The target was a bacterial N-acetyl sugar amidotransferase.

Target sequence: MKFCSNCVMPDTKPGIVLDDRGFCNACRTKEIKETIDWTARRKELDAIVDDIKAQNNPFYDCIVAVSGGKDSWYQAAVLAEEYGLKVLCVTLAAHVPTTEGIDNLNEMIKDLNVDHMKITIKPSVFRKIRQKCFLRQGEPNWAEHCAMFSSVVNTALIYDVPLVVWGEDIAFEFGGLQRAESKPSAIAINKSDLIKEKTIHDWLDDDISERDIFFYKYPDYQKLQDAGVKSIYLGHFLRWYGRQNYEFVKKRGFVGRRAGPLPGNFLDYDNIDEKLCEINIWFKYLKFGFWRATDQTCYDIWNDRMTRDEAVDIVNRLQGEFPGNDLNHFLRFHDITEEQFWETVEKFRNHDLWEKVGGEWKLKYQLEK

Starting minibinder sequence: MEINVAGLNVSSGELFYLFQEIIEIDDPQESIDRIVEVLPEFDEEELREYLSKKDLDDMNQFVFNLFIEKYTLEHY

Modelled complex:
Amino acid sequence: MKFCSNCVMPDTKPGIVLDDRGFCNACRTKEIKETIDWTARRKELDAIVDDIKAQNNPFYDCIVAVSGGKDSWYQAAVLAEEYGLKVLCVTLAAHVPTTEGIDNLNEMIKDLNVDHMKITIKPSVFRKIRQKCFLRQGEPNWAEHCAMFSSVVNTALIYDVPLVVWGEDIAFEFGGLQRAESKPSAIAINKSDLIKEKTIHDWLDDDISERDIFFYKYPDYQKLQDAGVKSIYLGHFLRWYGRQNYEFVKKRGFVGRRAGPLPGNFLDYDNIDEKLCEINIWFKYLKFGFWRATDQTCYDIWNDRMTRDEAVDIVNRLQGEFPGNDLNHFLRFHDITEEQFWETVEKFRNHDLWEKVGGEWKLKYQLEK
Amino acid sequence: MEINVAGLNVSSGELFYLFQEIIEIDDPQESIDRIVEVLPEFDEEELREYLSKKDLDDMNQFVFNLFIEKYTLEHY
Repeated sequence: MKFCSNCVMPDTKPGIVLDDRGFCNACRTKEIKETIDWTARRKELDAIVDDIKAQNNPFYDCIVAVSGGKDSWYQAAVLAEEYGLKVLCVTLAAHVPTTEGIDNLNEMIKDLNVDHMKITIKPSVFRKIRQKCFLRQGEPNWAEHCAMFSSVVNTALIYDVPLVVWGEDIAFEFGGLQRAESKPSAIAINKSDLIKEKTIHDWLDDDISERDIFFYKYPDYQKLQDAGVKSIYLGHFLRWYGRQNYEFVKKRGFVGRRAGPLPGNFLDYDNIDEKLCEINIWFKYLKFGFWRATDQTCYDIWNDRMTRDEAVDIVNRLQGEFPGNDLNHFLRFHDITEEQFWETVEKFRNHDLWEKVGGEWKLKYQLEK
Repeated sequence: MEINVAGLNVSSGELFYLFQEIIEIDDPQESIDRIVEVLPEFDEEELREYLSKKDLDDMNQFVFNLFIEKYTLEHY
């Protein structure tokens, strides 16, 4: 396990590669962002918006997926207020929301004065699929992500909405443009018997029917072609930064977590809208030796708001904290015992990264200045 | 074919852009060519044979599921 010399990202994160300077590809993506002509990118967005407006859509010009988080609020505000598009906001409903999540979603709809549609998957199906994803793969959010992306596009088809807008440009934020040479890595060749081609259909059984998975299924090719629905990332056209988005929406009534940052977190405003996610993100720590504090401090380094030395101190202070506040909600929702939970934890712990010292699990590798 | 998504160098963003591209393609061979080009970590001949058994919808689902898996690993 090696750490980036410019930020604090470890080379155990999927898709991270260190160059001869010891810089990760996410840091190299930040360097590329400084060379982008953002004025030209904005003109490309203006042209897309002009084409959508020229269609004279009677009800909606675009859909924005919203959770009540800071990023989706900023995204909806840009499209509705700056561009004057007729926005339909769509939420895949959280089954265990926070009070902050509920309040922020409601305040966003009121602030932007937009139509909002909420999709709730049948709770028994949602629970059973998440439980299977957790126990079998240590990834309770996998199928939820299928539904999040699929349900929004299905809504666009049903209501004849020509444009779906997604937020951050993931390829830029996590170094995708600096993909390593075409050579297979040794990691790529041999890493997981857990990775088969999987589809949402692999979860069908006596309890989960084809009808039950409707919102998890991406629309077929013919429907997509016939409707002409297009998807864009707003972050491709706008310089994207989560702290900047937070400062924008804070002035409009967005609230961070009232009790302060969650365990392991430096910030009080990332993924605070529901109670099932934090334990899933903590599984990154078991698998890869990093989570929340590393991601949050790296974003601040990349945007010149924090030094590497400050980030090292924060990560070393916080990364060892367990998200115990959410454990009981996680157990109850997934219908699992605490014993089943800890058995699953040990099943997915990466023993190449972890060792037992005095009866306690410790990382073998220390982030240093 | 066994797929180690955690070991892929391609990001979830690259998989999303690939997915958005291939859903616009109406020629199965063109979709195969594009997928192979973006996923150089696979043995090209093995990947081409695997994909040749799929129709357009199955290829779209394959890339979508890779995206979701990588997205989940990167963020969650």

All structures and changes in binding described here were predicted by computation, not measured.

The substitution N9H made the modelled interaction weaker than that of the starting design, which served as the template. N9 lay in a binder loop and only grazed the target around G15, V17 and R179. The histidine variant could not be placed on the target with confidence, and the marginal contacts of the asparagine did not explain why. The template was unchanged.

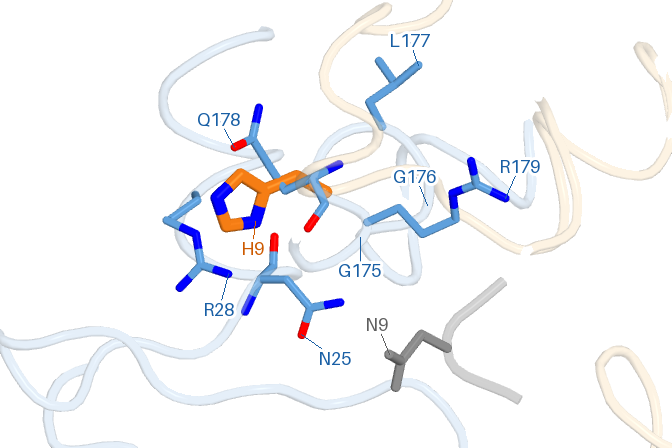
N9H overlaid on the template's pose near target N25, R28 and R179, with the old side chain in gray, the new one in orange and target residues in blue. These views use one predicted model apiece and draw its polar contacts as dashes; a bond that most other predictions lack is treated as absent in the text.

With F19Y, in helix 1 of the binder, computed binding stayed about the same. The phenylalanine had rested against target Y218, and the tyrosine kept this contact while also reaching Y221. The added hydroxyl formed no hydrogen bond to the target, suggesting that this aromatic patch tolerated it but had little use for it. The template kept F19.

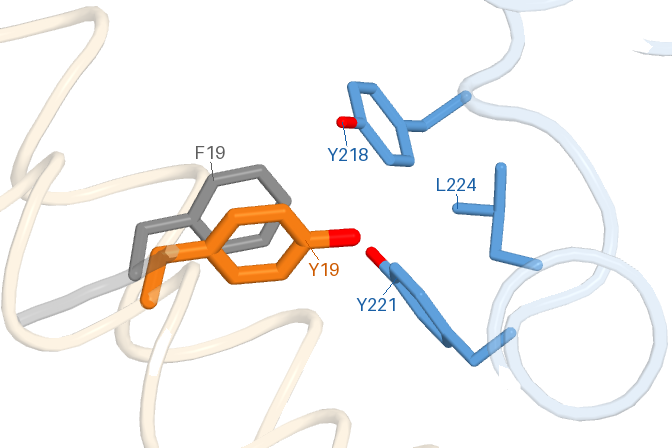
F19Y beside target Y218, Y221 and L224.

A variant combining Y17H in helix 1 with F67Y in helix 4 was inferior by the score. In the template, Y17 hydrogen-bonded to target D169 and lay against A171 and Y233, while binder F67 met target F149. A shorter histidine may have failed to reach the aspartate, or a new hydroxyl may have been poorly suited to the nonpolar contact. No reliable binding mode emerged, and the pair was set aside without either effect being isolated.

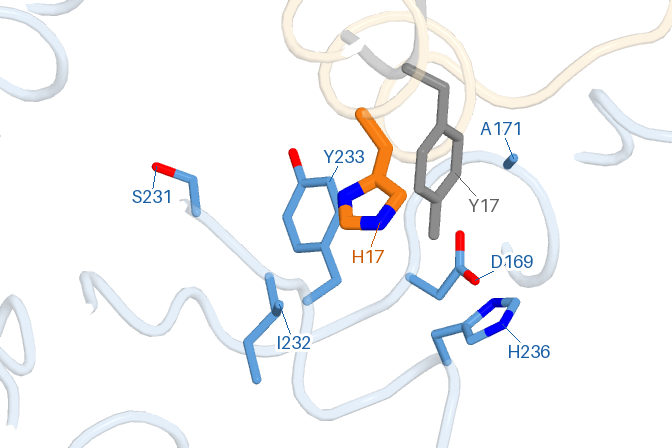
Y17H overlaid on the template's pose, with target D169, A171, Y233 and H236.

Computed binding went up with F42V. Neither residue at this binder loop position made a lasting contact with the target, so the effect was presumably indirect. Elsewhere, binder E2 gained contact with target K196, the backbone of binder T72 hydrogen-bonded to target K284, and binder D57 no longer lay close to the like charge of target D220. Binder E14, however, lost its packing against target R179. The smaller side chain may have let the binder settle differently, and this variant became the template.

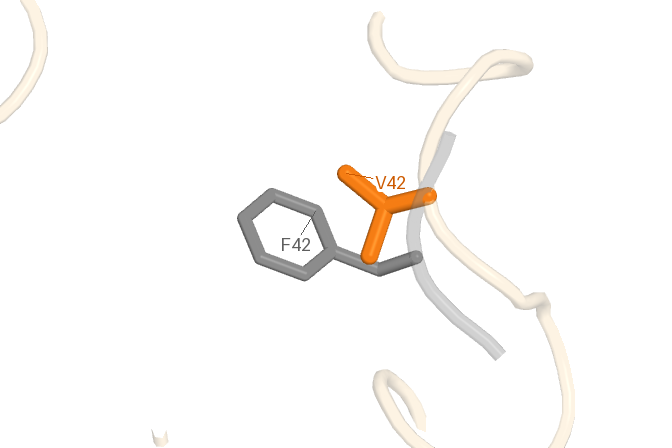
F42V, with no target residue near enough to be drawn.

T72Y, in helix 4, caused the modelled interface to deteriorate sharply. The threonine had fitted against target E139, W142 and H145, hydrogen-bonding to H145 and, through its backbone, to K284. Tyrosine reached target N141 and formed a hydrogen bond to N280, but lost the original bonds, and binder E69 came close to the like charge of target E139. The site appeared to suit a hydroxyl on a short side chain far better than one on a ring. T72 was retained.

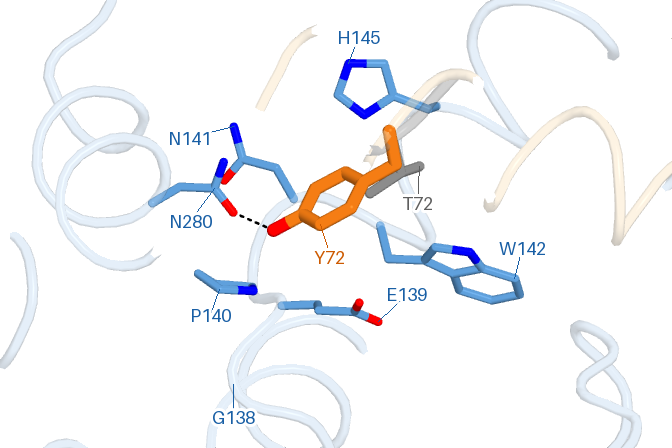
T72Y among target E139, N141, W142, H145 and N280.

The variant carrying N9V and F19D was expected to be a much weaker binder and was not carried forward. Its position on the target was uncertain. In the template, N9 was peripheral, whereas F19 lay against target Y218 and Y221, where a short, charged aspartate would plausibly be a poor substitute. The loss could not be assigned to F19D alone, however, particularly as replacing N9 had already proved unfavorable once.

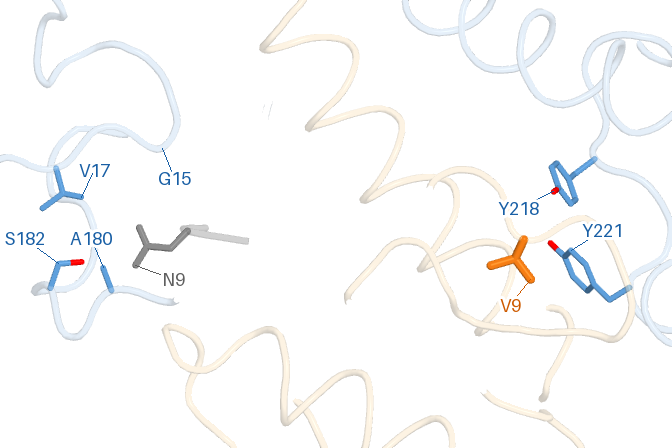
N9V overlaid on the template's pose, with target residues including G15, V17 and A180.

Together, F19L and I22V in helix 1 and I68V in helix 4 made the modelled interaction stronger. Binder L19 kept the contact with target Y218 but not with Y221, which binder V22 now brushed; I22 had made no persistent contact. Binder V68 touched target W142, H145 and C146, as the isoleucine had. Along the binder, I23 shifted from target Y221 to L224, the I25 backbone bonded to target Y221, and D26 replaced E24 as a hydrogen-bond partner of target Q225. Smaller nonpolar side chains may have allowed helix 1 to reseat, although their separate contributions were unknown. All three entered the template.

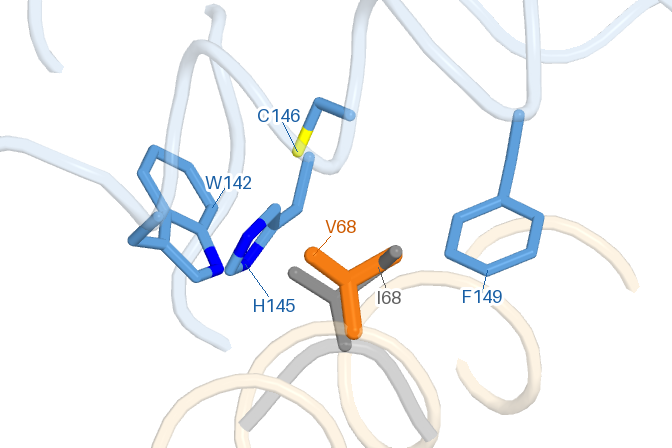
I68V against target W142, H145, C146 and F149.

When E14Q, D57I and F67I were introduced together, computed binding went down steeply. Binder E14 had formed a salt bridge with target R179, which neutral glutamine could not reproduce. Binder D57, although again near the acidic target D220, had hydrogen-bonded to the backbone of target Y221, a role unavailable to an isoleucine side chain. F67I removed the ring that met target F149. Any of these losses could have contributed, and the variant, which had no dependable pose, was dropped.

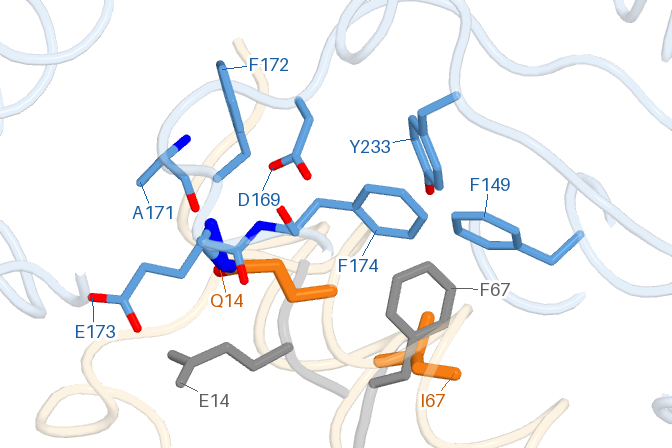
E14Q and F67I, with target residues including F149, D169, F174 and Y233.

N60Y, in helix 4, was about level with the template by the score. The asparagine had touched only target Y221, whereas tyrosine spread across Y218, D220, Y221 and L224 and hydrogen-bonded to the target backbone from P219 to Y221. Binder F64 meanwhile lost contact with target C146, but the contacts did not clearly explain why the broader footprint brought no benefit. The template kept N60.

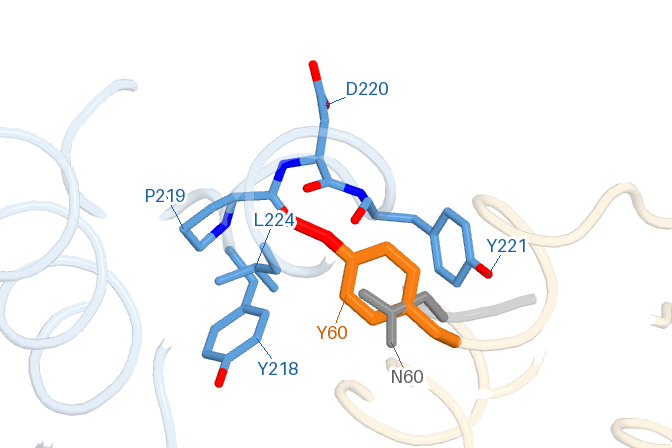
N60Y alongside target Y218, P219, D220, Y221 and L224.

The modelled interaction became far weaker with V68R. The valine had occupied a site formed by target W142, H145 and C146, and the arginine variant could not be positioned reliably. Since both isoleucine and valine had fitted there, a long, charged side chain was probably too large and too costly to remove from water. V68 remained.

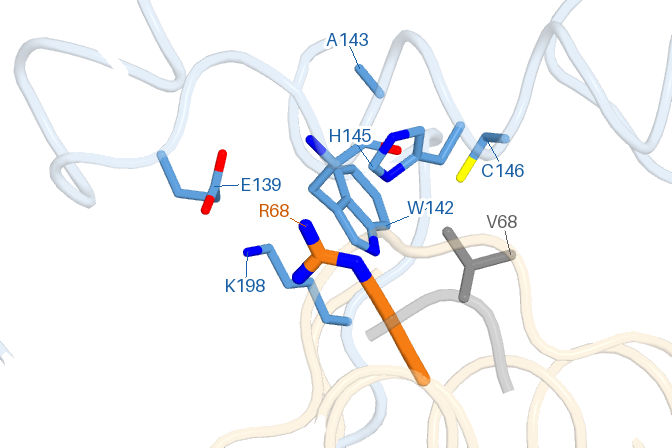
V68R overlaid on the template's pose, among target E139, W142, H145, C146 and K198.

Combining N9L, Y17E and F67M led to a severe deterioration of the modelled interface. In the template, N9 only skirted target R179 and P184, but Y17 lay against target Y233 and F67 against target F149. Removing both binder rings, and placing an acid near target D169, offered a plausible explanation, although the variant's pose was too uncertain to confirm it. None of these substitutions was kept.

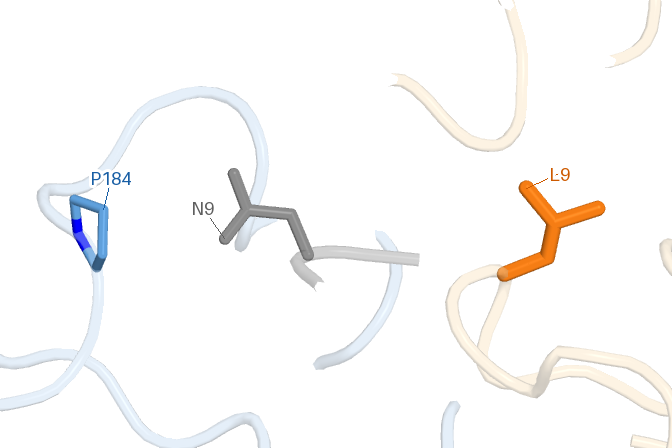
N9L overlaid on the template's pose near target P184.

V68T left computed binding essentially unchanged. Threonine, similar in shape to valine, retained the contact with target C146 and exchanged packing against W142 and H145 for a hydrogen bond to W142. Taken with the arginine result, this suggested that the site accepted some polarity in a compact, uncharged side chain. Valine stayed in the template.

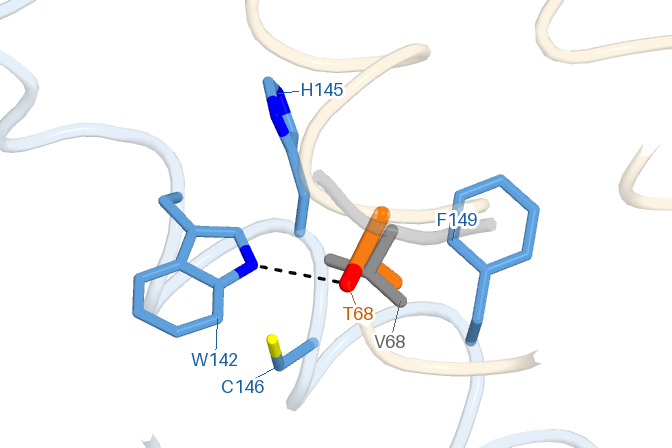
V68T beside target W142, H145, C146 and F149.

After I23V, in helix 1, the modelled interaction was about as strong as before. Both residues lay against target L224 and made a backbone hydrogen bond to target Q225, so the extra carbon of isoleucine appeared to contribute little. The substitution was not adopted.

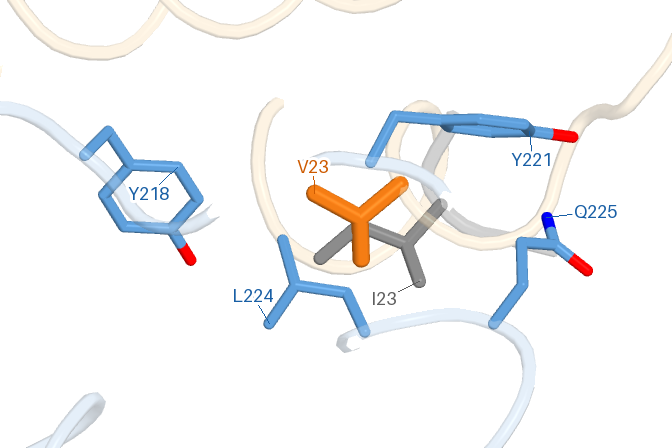
I23V near target Y218, Y221, L224 and Q225.

With E2N and N60V, the modelled interface improved. In the binder's N-terminal loop, E2 had only grazed target K196, whereas N2 rested against both I195 and K196. In helix 4, V60 added target Y218 to the Y221 contact made by asparagine, consistent with a small nonpolar group suiting these rings. Binder Q61 also gained a hydrogen bond to the backbone of target P219, and the backbone of binder H75 gained one to target K284, while binder D26 lost its bond to target Q225. Neither substitution was tested alone, and both were carried forward.

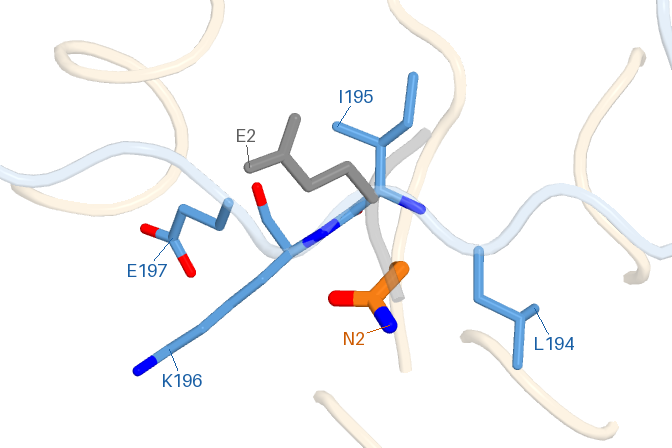
E2N, with the earlier binder overlaid on the new pose, beside target L194, I195, K196 and E197.

The best design overall thus contained E2N, F19L, I22V, F42V, N60V and I68V. Its interface was confidently modelled, and it was expected to be a far stronger binder than the starting design.

Final sequence: MNINVAGLNVSSGELFYLLQEVIEIDDPQESIDRIVEVLPEVDEEELREYLSKKDLDDMVQFVFNLFVEKYTLEHY

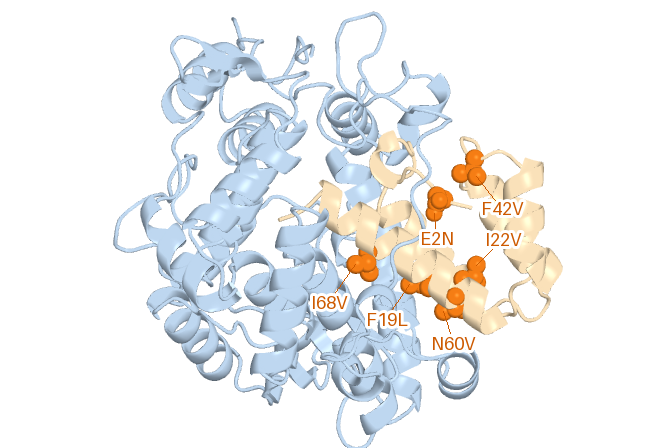
The final complex, with the target in pale blue, the binder in pale orange and side chains that differ from the start as orange spheres.

The predictions favored a binder whose helix 4 covered the target surface around H145, C146 and F149 with aromatic residues at binder positions 64, 67 and 71. Position 68 called for a compact, uncharged side chain, and position 72 for a short one able to hydrogen-bond to target H145. At the target patch formed by Y218, Y221 and L224, modest aliphatic residues at binder positions 19, 23 and 60 sufficed, accompanied by hydrogen bonds from binder D57 and Q61 to the target backbone. Binder F16 and Y17 met target Y233, with Y17 also bonding to target D169, while the binder's N-terminal loop paired with the backbone of target I195.

The predictions most clearly disfavored arginine at binder position 68 and tyrosine at 72, and less strongly histidine at 9. Acids at 17 or 19 and replacements of binder E14, Y17, D57 or F67 also warranted caution, although that evidence came only from combined substitutions. Tyrosine at 19 or 60 added contacts without raising computed binding, whereas every substitution carried forward made a side chain smaller or kept it similar in size.